# Side chains at a minibinder interface

The target is the phage XkdN-like tail assembly chaperone protein (TAC).

Target sequence: MSEKNVNLIDLLLSKDRDDFLVKKEEIEIDSLSRMFNQPFIIEMRRMSLEQEAELEEYGYKLKMADKGKLEMAENNRMRKLLTLVYSVFYNGEALFKNKELISKFKVGTPTDLVLVLLTPDEIDLLYAAYDNLINNIPKEDEIKN

Starting binder sequence: SEPISEDDAERLLRVFGKYAGENAREIGRERVLGPDATPSDSYIYLKDFVDFHEEDNPELKALFEEIYLN

Predicted complex (target, then binder):
């Protein structure tokens, strides 16, 4: 008996919404792992098309100025912060949108929560990891779980 | 892109302090009206605040749109 009549629609129907999730990657944040004395692993996810369009609009202006307009490069800080707000998840929820954490640290915005929880170097490292995720670039010959 | 007026910024920051506390209002004032503030960063910052709080405070979105869509 041949199985030559595999229907593409039946294949698509056999998958649920979670199987079509945007690309994601697990990343350990070493400083938090040391603080909690256990692995602190976040899930980095590609943000929505609407979120990408919003940030691309901001980043486009910065990109146009990177050779001759140094002051526009400073606006890149908010783009980096928002990238992490939109892309970093812990236990299935957006880490930096956690209302209890925002209240605990007495800040008013998710981007200010990023600045409370992460150092500038960690922000830069996670932003670079996001860039690698969206460009499908493997981490330097590492194909490990 | 026009800088937000100090009066308009204070309207949003007053609501900011009411719902997020005075420490958060002071941080927000520095982000929006401080010496290093730019109109683009201030817009993004205030939008981040409004977007986070709008579910519980629908008047924030209306106020933000009144200020920035005029």
């Amino acid at each position: 008996m041949s199985e030559k009549n595999v229907n593409l629609i039946d294949l698509l129907l056999s998958k649920d919404r979670d199987d079509f999730l945007v690309k994601k990657e697990e990343i350990e944040i070493d400083s938090l792992s040391r603080m909690f004395n256990q692995p602190f692993i976040i899930e980095m996810r590609r943000m929505s098309l609407e979120q990408e369009a919003e940030l691309e609009e901001y980043g486009y202006k910065l990109k146009m100025a990177d050779k001759g307009k140094l002051e526009m490069a400073e606006n890149n800080r908010m783009r980096k912060l928002l990238t992490l707000v939109y892309s970093v998840f812990y236990n299935g929820e957006a880490l930096f949108k956690n209302k209890e954490l925002i209240s605990k640290f007495k800040v008013g915005t998710p981007t200010d929560l990023v600045l409370v929880l992460l150092t500038p170097d960690e922000i830069d490292l996670l932003y670079a990891a996001y860039d690698n995720l969206i460009n499908n670039i493997p981490k330097e010959d590492e194909i490990k779980n | 892109s026009e800088p937000i007026s100090e009066d308009d910024a204070e309207r949003l920051l007053r609501v900011f302090g009411k719902y997020a506390g005075e420490n958060a209002r002071e941080i927000g004032r520095e982000r929006v009206l401080g010496p290093d503030a730019t109109p683009s960063d201030s817009y993004i910052y205030l939008k981040d605040f409004v977007d986070f709080h709008e579910e519980d405070n629908p008047e924030l979105k209306a106020l933000f749109e009144e200020i920035y869509l005029n």

Every structure and binding outcome here is computed rather than measured.

## Helix 3 and the N-terminal loop

The binder's Asp48 rests against target Pro110 and Thr111, hydrogen-bonding to the threonine's backbone and side chain. How would you describe the impact of Asp48 to Arg on binding?

Strongly negative, by prediction. No reliable bound arrangement emerges, probably because a long, positive side chain cannot replace a carboxylate as a hydrogen-bond acceptor. The starting design remains the parent, the best design so far, on which the next variant is built.

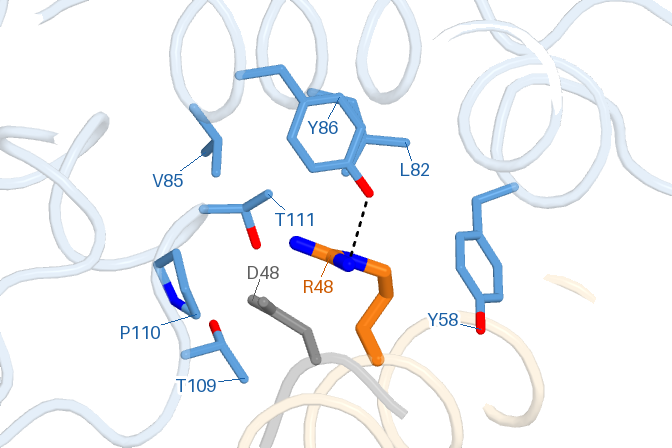
Asp48 to Arg, with the old side chain gray, the new one orange and target residues, including Pro110 and Thr111, blue. The close-ups each come from a single predicted structure, whose polar contacts are dashed; the text follows the consensus of the predictions, so the two can differ.

Glu2, in a binder loop, has no steady target contact. If Glu2 to Tyr were the only difference from the parent, would binding remain the same?

No, it is predicted to increase, and this variant becomes the parent. Tyr2 lies against target Ala65, and this added nonpolar contact may explain the gain, which comes despite a lost salt bridge between binder Asp56 and target Lys99.

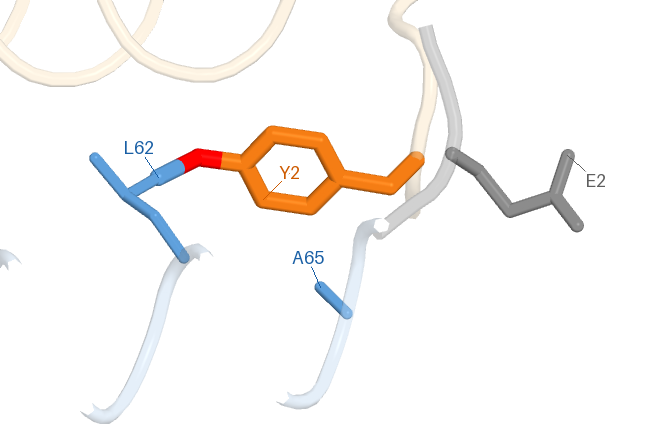
Glu2 to Tyr near target Leu62 and Ala65, with the old binder laid onto the new pose.

Binder Ile44 nestles against target Tyr58, Met78 and Leu82, while binder Lys47 touches and hydrogen-bonds to Tyr58. Which way does affinity shift with Ile44 to Tyr plus Lys47 to Val?

Downward; predicted affinity drops. Tyr44 keeps the old partners, adds target Leu55, Asn76 and Arg79, and hydrogen-bonds to the Leu55 backbone. Val47 touches target Glu54 instead of Tyr58. The wider contacts may not repay the lost lysine hydrogen bond, though the two substitutions are not separated here.

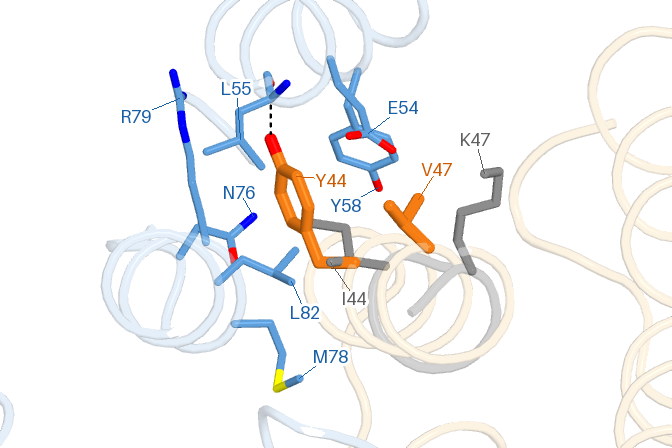
Ile44 to Tyr and Lys47 to Val, with target Glu54, Leu55, Tyr58 and Met78.

The binder's Phe49 leans on target Thr109. How does the Phe49 to Glu variant stack up against the parent?

Far behind it in predicted binding, with no dependable pose. A plausible reason is the cost of placing a charge where it is partly shielded from water.

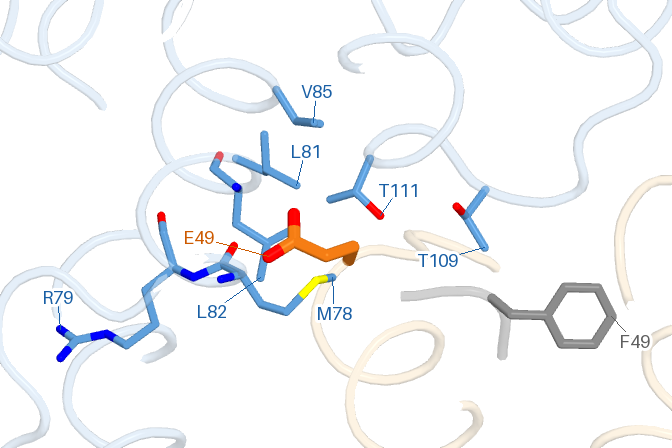
Phe49 to Glu laid onto the parent's pose, with target Leu82, Thr109 and Thr111.

## Helix 2 and target Asp112

Binder Arg31 forms a salt bridge with target Asp112. Is Arg31 to Lys an improvement or a regression?

Neither; its predicted binding is on par, and the parent keeps arginine. Lys31 makes the same salt bridge, suggesting that either positive side chain serves.

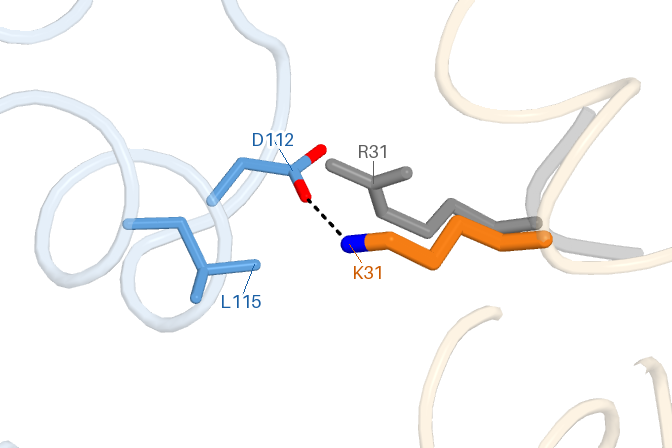
Arg31 to Lys, with target Asp112 and Leu115.

Starting from that same salt bridge to target Asp112, what impact would you expect from binder Arg31 to Tyr?

A large negative one, in the prediction. Tyr31 touches target Met78 and the bridge is gone, as are contacts from binder Asn23 and Ala24 to target Lys106. Given that lysine is tolerated, the positive charge probably helps hold helix 2 in place.

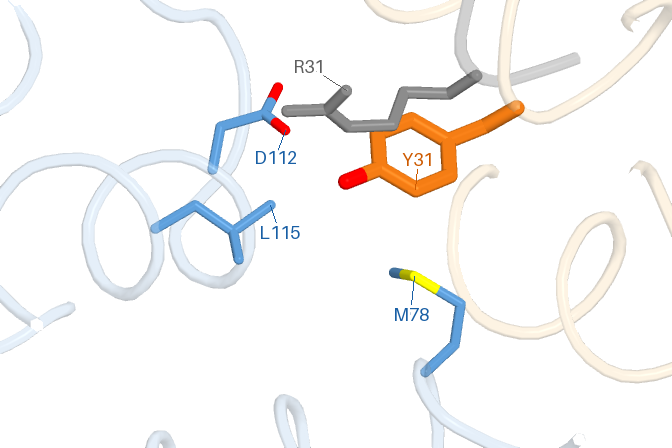
Arg31 to Tyr, with target Met78, Asp112 and Leu115.

## Helix 3 between target Tyr58 and Thr109

Binder Phe49 still lies against target Thr109. With Phe49 to Leu as the only change, would binding remain the same?

Yes, it is expected to stay about the same, and the parent is retained. Leu49 also contacts Thr109, so an aromatic ring seems unnecessary here.

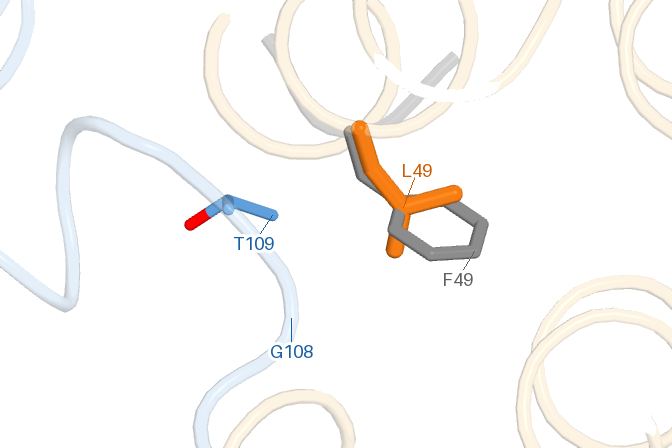
Phe49 to Leu, with target Gly108 and Thr109.

The binder's Lys47 lies along target Tyr58 and hydrogen-bonds to it. In which direction does Lys47 to Ile move affinity?

Downward, as modelled. Ile47 still touches Tyr58, but its side chain cannot hydrogen-bond. This and the earlier variant containing Val47 suggest that a long side chain with a charged tip suits the site better than a branched hydrocarbon.

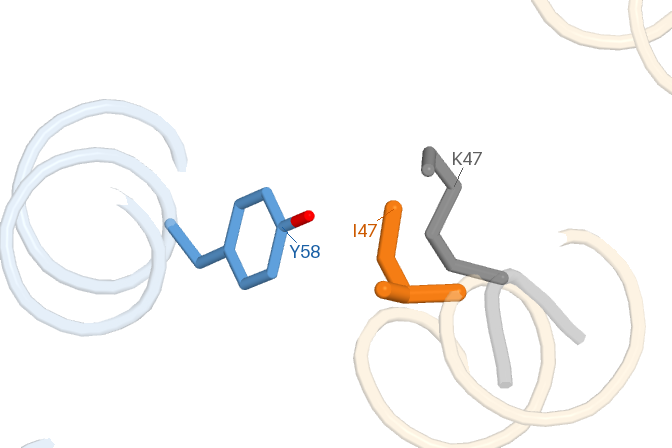
Lys47 to Ile, with target Tyr58.

Binder Tyr43 sits against target Tyr58 and Lys61. How does the Tyr43 to Asn variant compare with the parent?

It falls behind in predicted binding. Asn43 only grazes target Tyr58 and Leu62, and the small amide probably offers too little surface to replace the ring.

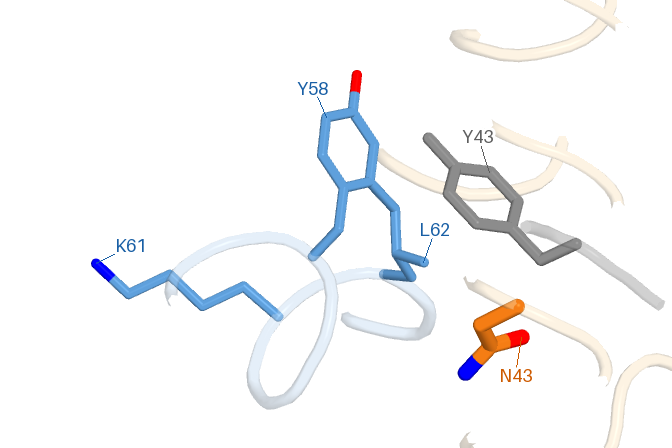
Tyr43 to Asn, with target Tyr58, Lys61 and Leu62.

Binder Tyr2 touches target Ala65, while binder Tyr45 contacts target Met78, Thr109 and Asp112, hydrogen-bonding to the last. Is Tyr2 to Leu with Tyr45 to Ser an improvement or a regression?

A large predicted regression, leaving no trustworthy pose. Serine is probably too short to span the partners of Tyr45, but a contribution from Leu2 cannot be excluded.

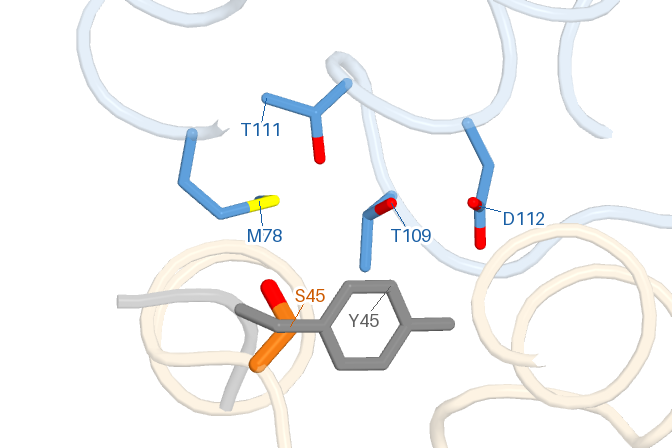
Tyr45 to Ser laid onto the parent's pose, with target Met78, Thr109 and Asp112.

Binder Ile44 meets target Tyr58, Met78 and Leu82, and binder Phe49 meets target Thr109. How would you describe the joint impact of Ile44 to Met and Phe49 to Asn?

Strongly negative, according to the prediction, which yields no convincing complex. A polar residue at position 49 may be unwelcome, as with glutamate, although Met44 is never tested alone.

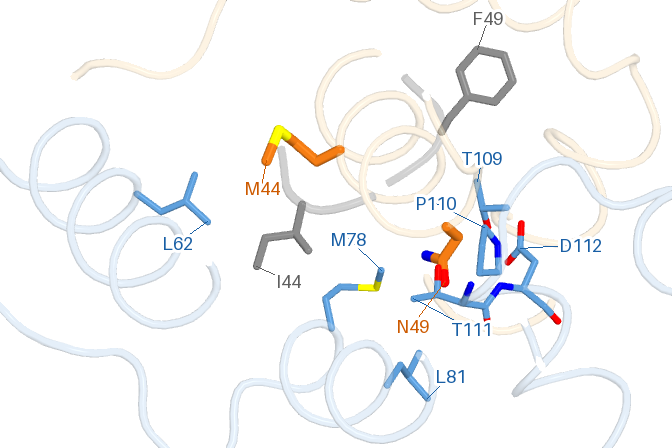
Ile44 to Met and Phe49 to Asn laid onto the parent's pose, with target Leu62, Met78 and Thr109.

Binder Ser40 touches target Leu62, while binder Asp56 has no steady partner. If Ser40 to Ile and Asp56 to Glu were the only differences, would binding remain the same?

No, it is predicted to increase greatly, and both substitutions pass into the new parent. Ile40 contacts target Lys61 and Leu62, and Glu56 forms a salt bridge with target Lys99. More nonpolar surface and a longer reach for the acid could both help; neither can be credited alone.

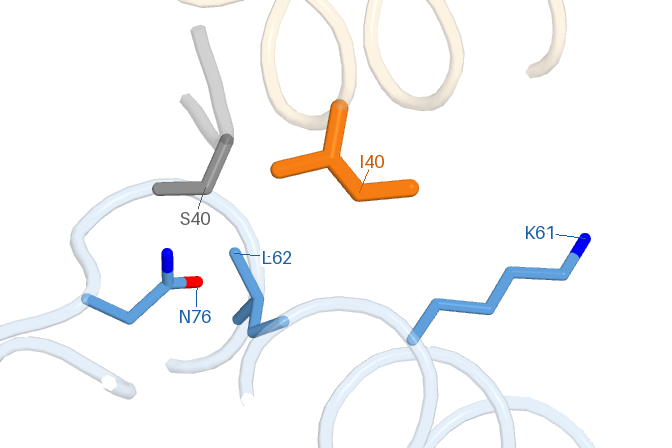
Ser40 to Ile, with target Lys61, Leu62 and Asn76.

Binder Asp41 hydrogen-bonds to target Asn76 and touches Met78. Binder Asp48 lies against target Thr109, Pro110 and Thr111, hydrogen-bonding to Thr111. Which way do Asp41 to Gln and Asp48 to Glu together shift affinity?

Neither way; predicted affinity is about unchanged, and the parent stays. Gln41 only brushes target Leu62, Glu74 and Asn75, while Glu48 preserves the Thr111 hydrogen bonds and adds target Leu82. Keeping the carboxylate seems to be what matters, though the two substitutions could offset each other.

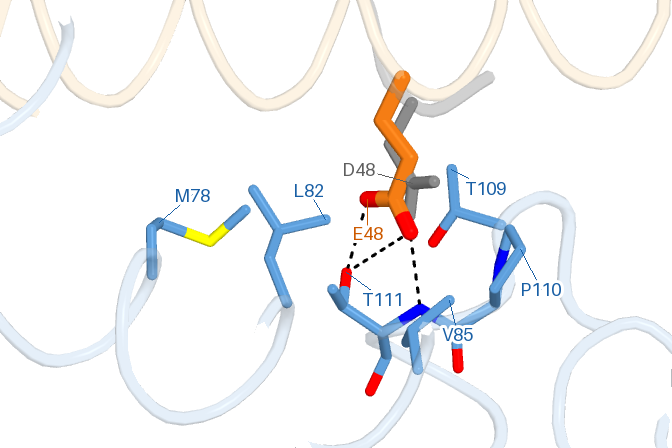
Asp48 to Glu, with target Leu82, Thr109, Pro110 and Thr111.

## The target loop around Gly108

The binder's His53 hydrogen-bonds to the backbone of target Gly108. How does the His53 to Phe variant stack up against the parent?

Far behind it in computed binding, with no reliable placement on the target. Phenylalanine lacks the ring nitrogens of histidine, so the missing hydrogen bond is a likely cause.

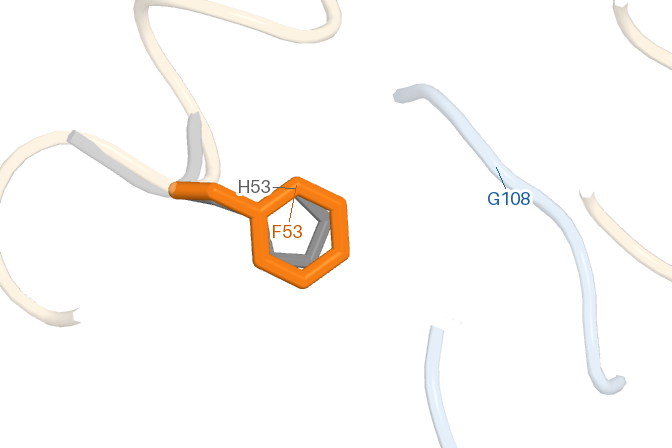
His53 to Phe, with target Gly108.

In the current parent, binder Phe49 only skims target Gly108 and Thr109. Is Phe49 to Ala an improvement or a regression?

A predicted improvement, and it becomes the parent. Ala49 makes only faint contact with Thr109, so the contacts do not explain the gain. Alanine may favor the helix while shedding unneeded bulk, without the polarity of glutamate or asparagine.

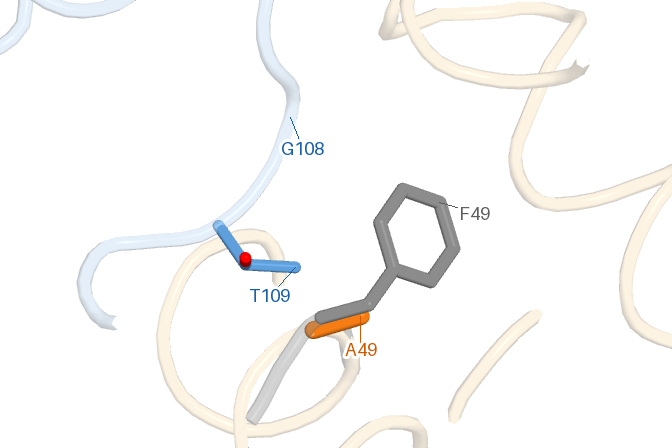
Phe49 to Ala, with target Gly108 and Thr109.

Binder Ala24 touches target Val107 and shares a backbone-to-backbone hydrogen bond with target Lys106. How would you describe the impact of Ala24 to Leu?

Strongly negative, as predicted. Leu24 contacts target Val107 and Gly108, but the backbone bond disappears. Binder Asn23 also loses its hold on Lys106, and binder Phe16 leaves target Thr109. The larger side chain probably wedges the binder away from this loop.

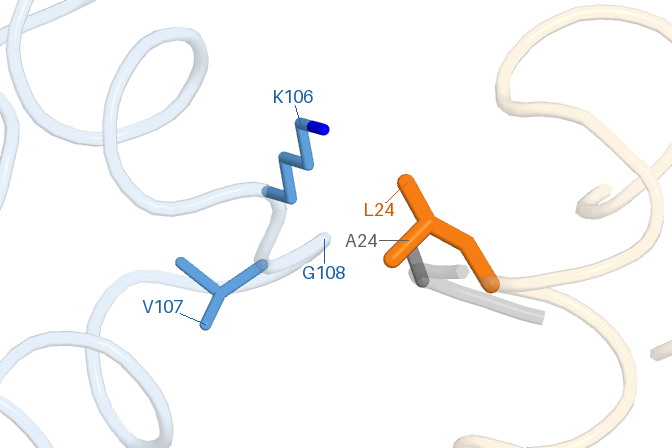
Ala24 to Leu, with target Lys106, Val107 and Gly108.

## The whole interface

The best design carries Glu2 to Tyr, Ser40 to Ile, Phe49 to Ala and Asp56 to Glu, and is predicted to bind far better than the start.

Final binder sequence: SYPISEDDAERLLRVFGKYAGENAREIGRERVLGPDATPIDSYIYLKDAVDFHEEENPELKALFEEIYLN

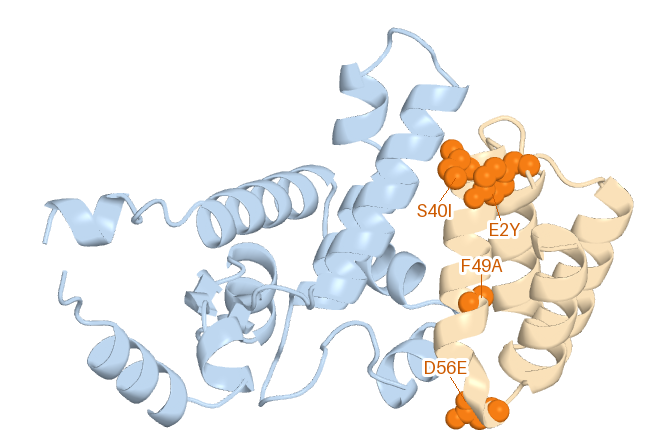
The final complex, with the target pale blue, the binder pale orange and side chains that differ from the start as orange spheres.

The predictions favor a close polar fit to the target stretch from Lys106 to Asp112. On the binder, that means an acid at position 48 for Thr111, histidine at 53 for Gly108, arginine or lysine at 31 for Asp112, a small residue at 24 and probably tyrosine at 45.

They also favor nonpolar contact around target Tyr58, Lys61, Leu62 and Met78, supplied by binder Ile40, Tyr43, Ile44 and Tyr2, which in the final model touches and hydrogen-bonds to Lys61. Binder Lys47 and Glu56 pair with target Glu54 and Lys99, respectively. Binder Phe52, never varied, rests against target Lys97, Lys99, Ile102 and Pro110. At binder position 49, alanine does best among the residues tried.

The predictions disfavor arginine at binder position 48, a polar side chain at 49, bulk at 24, a small amide at 43, and giving up the charged or hydrogen-bonding groups at 31, 47 and 53.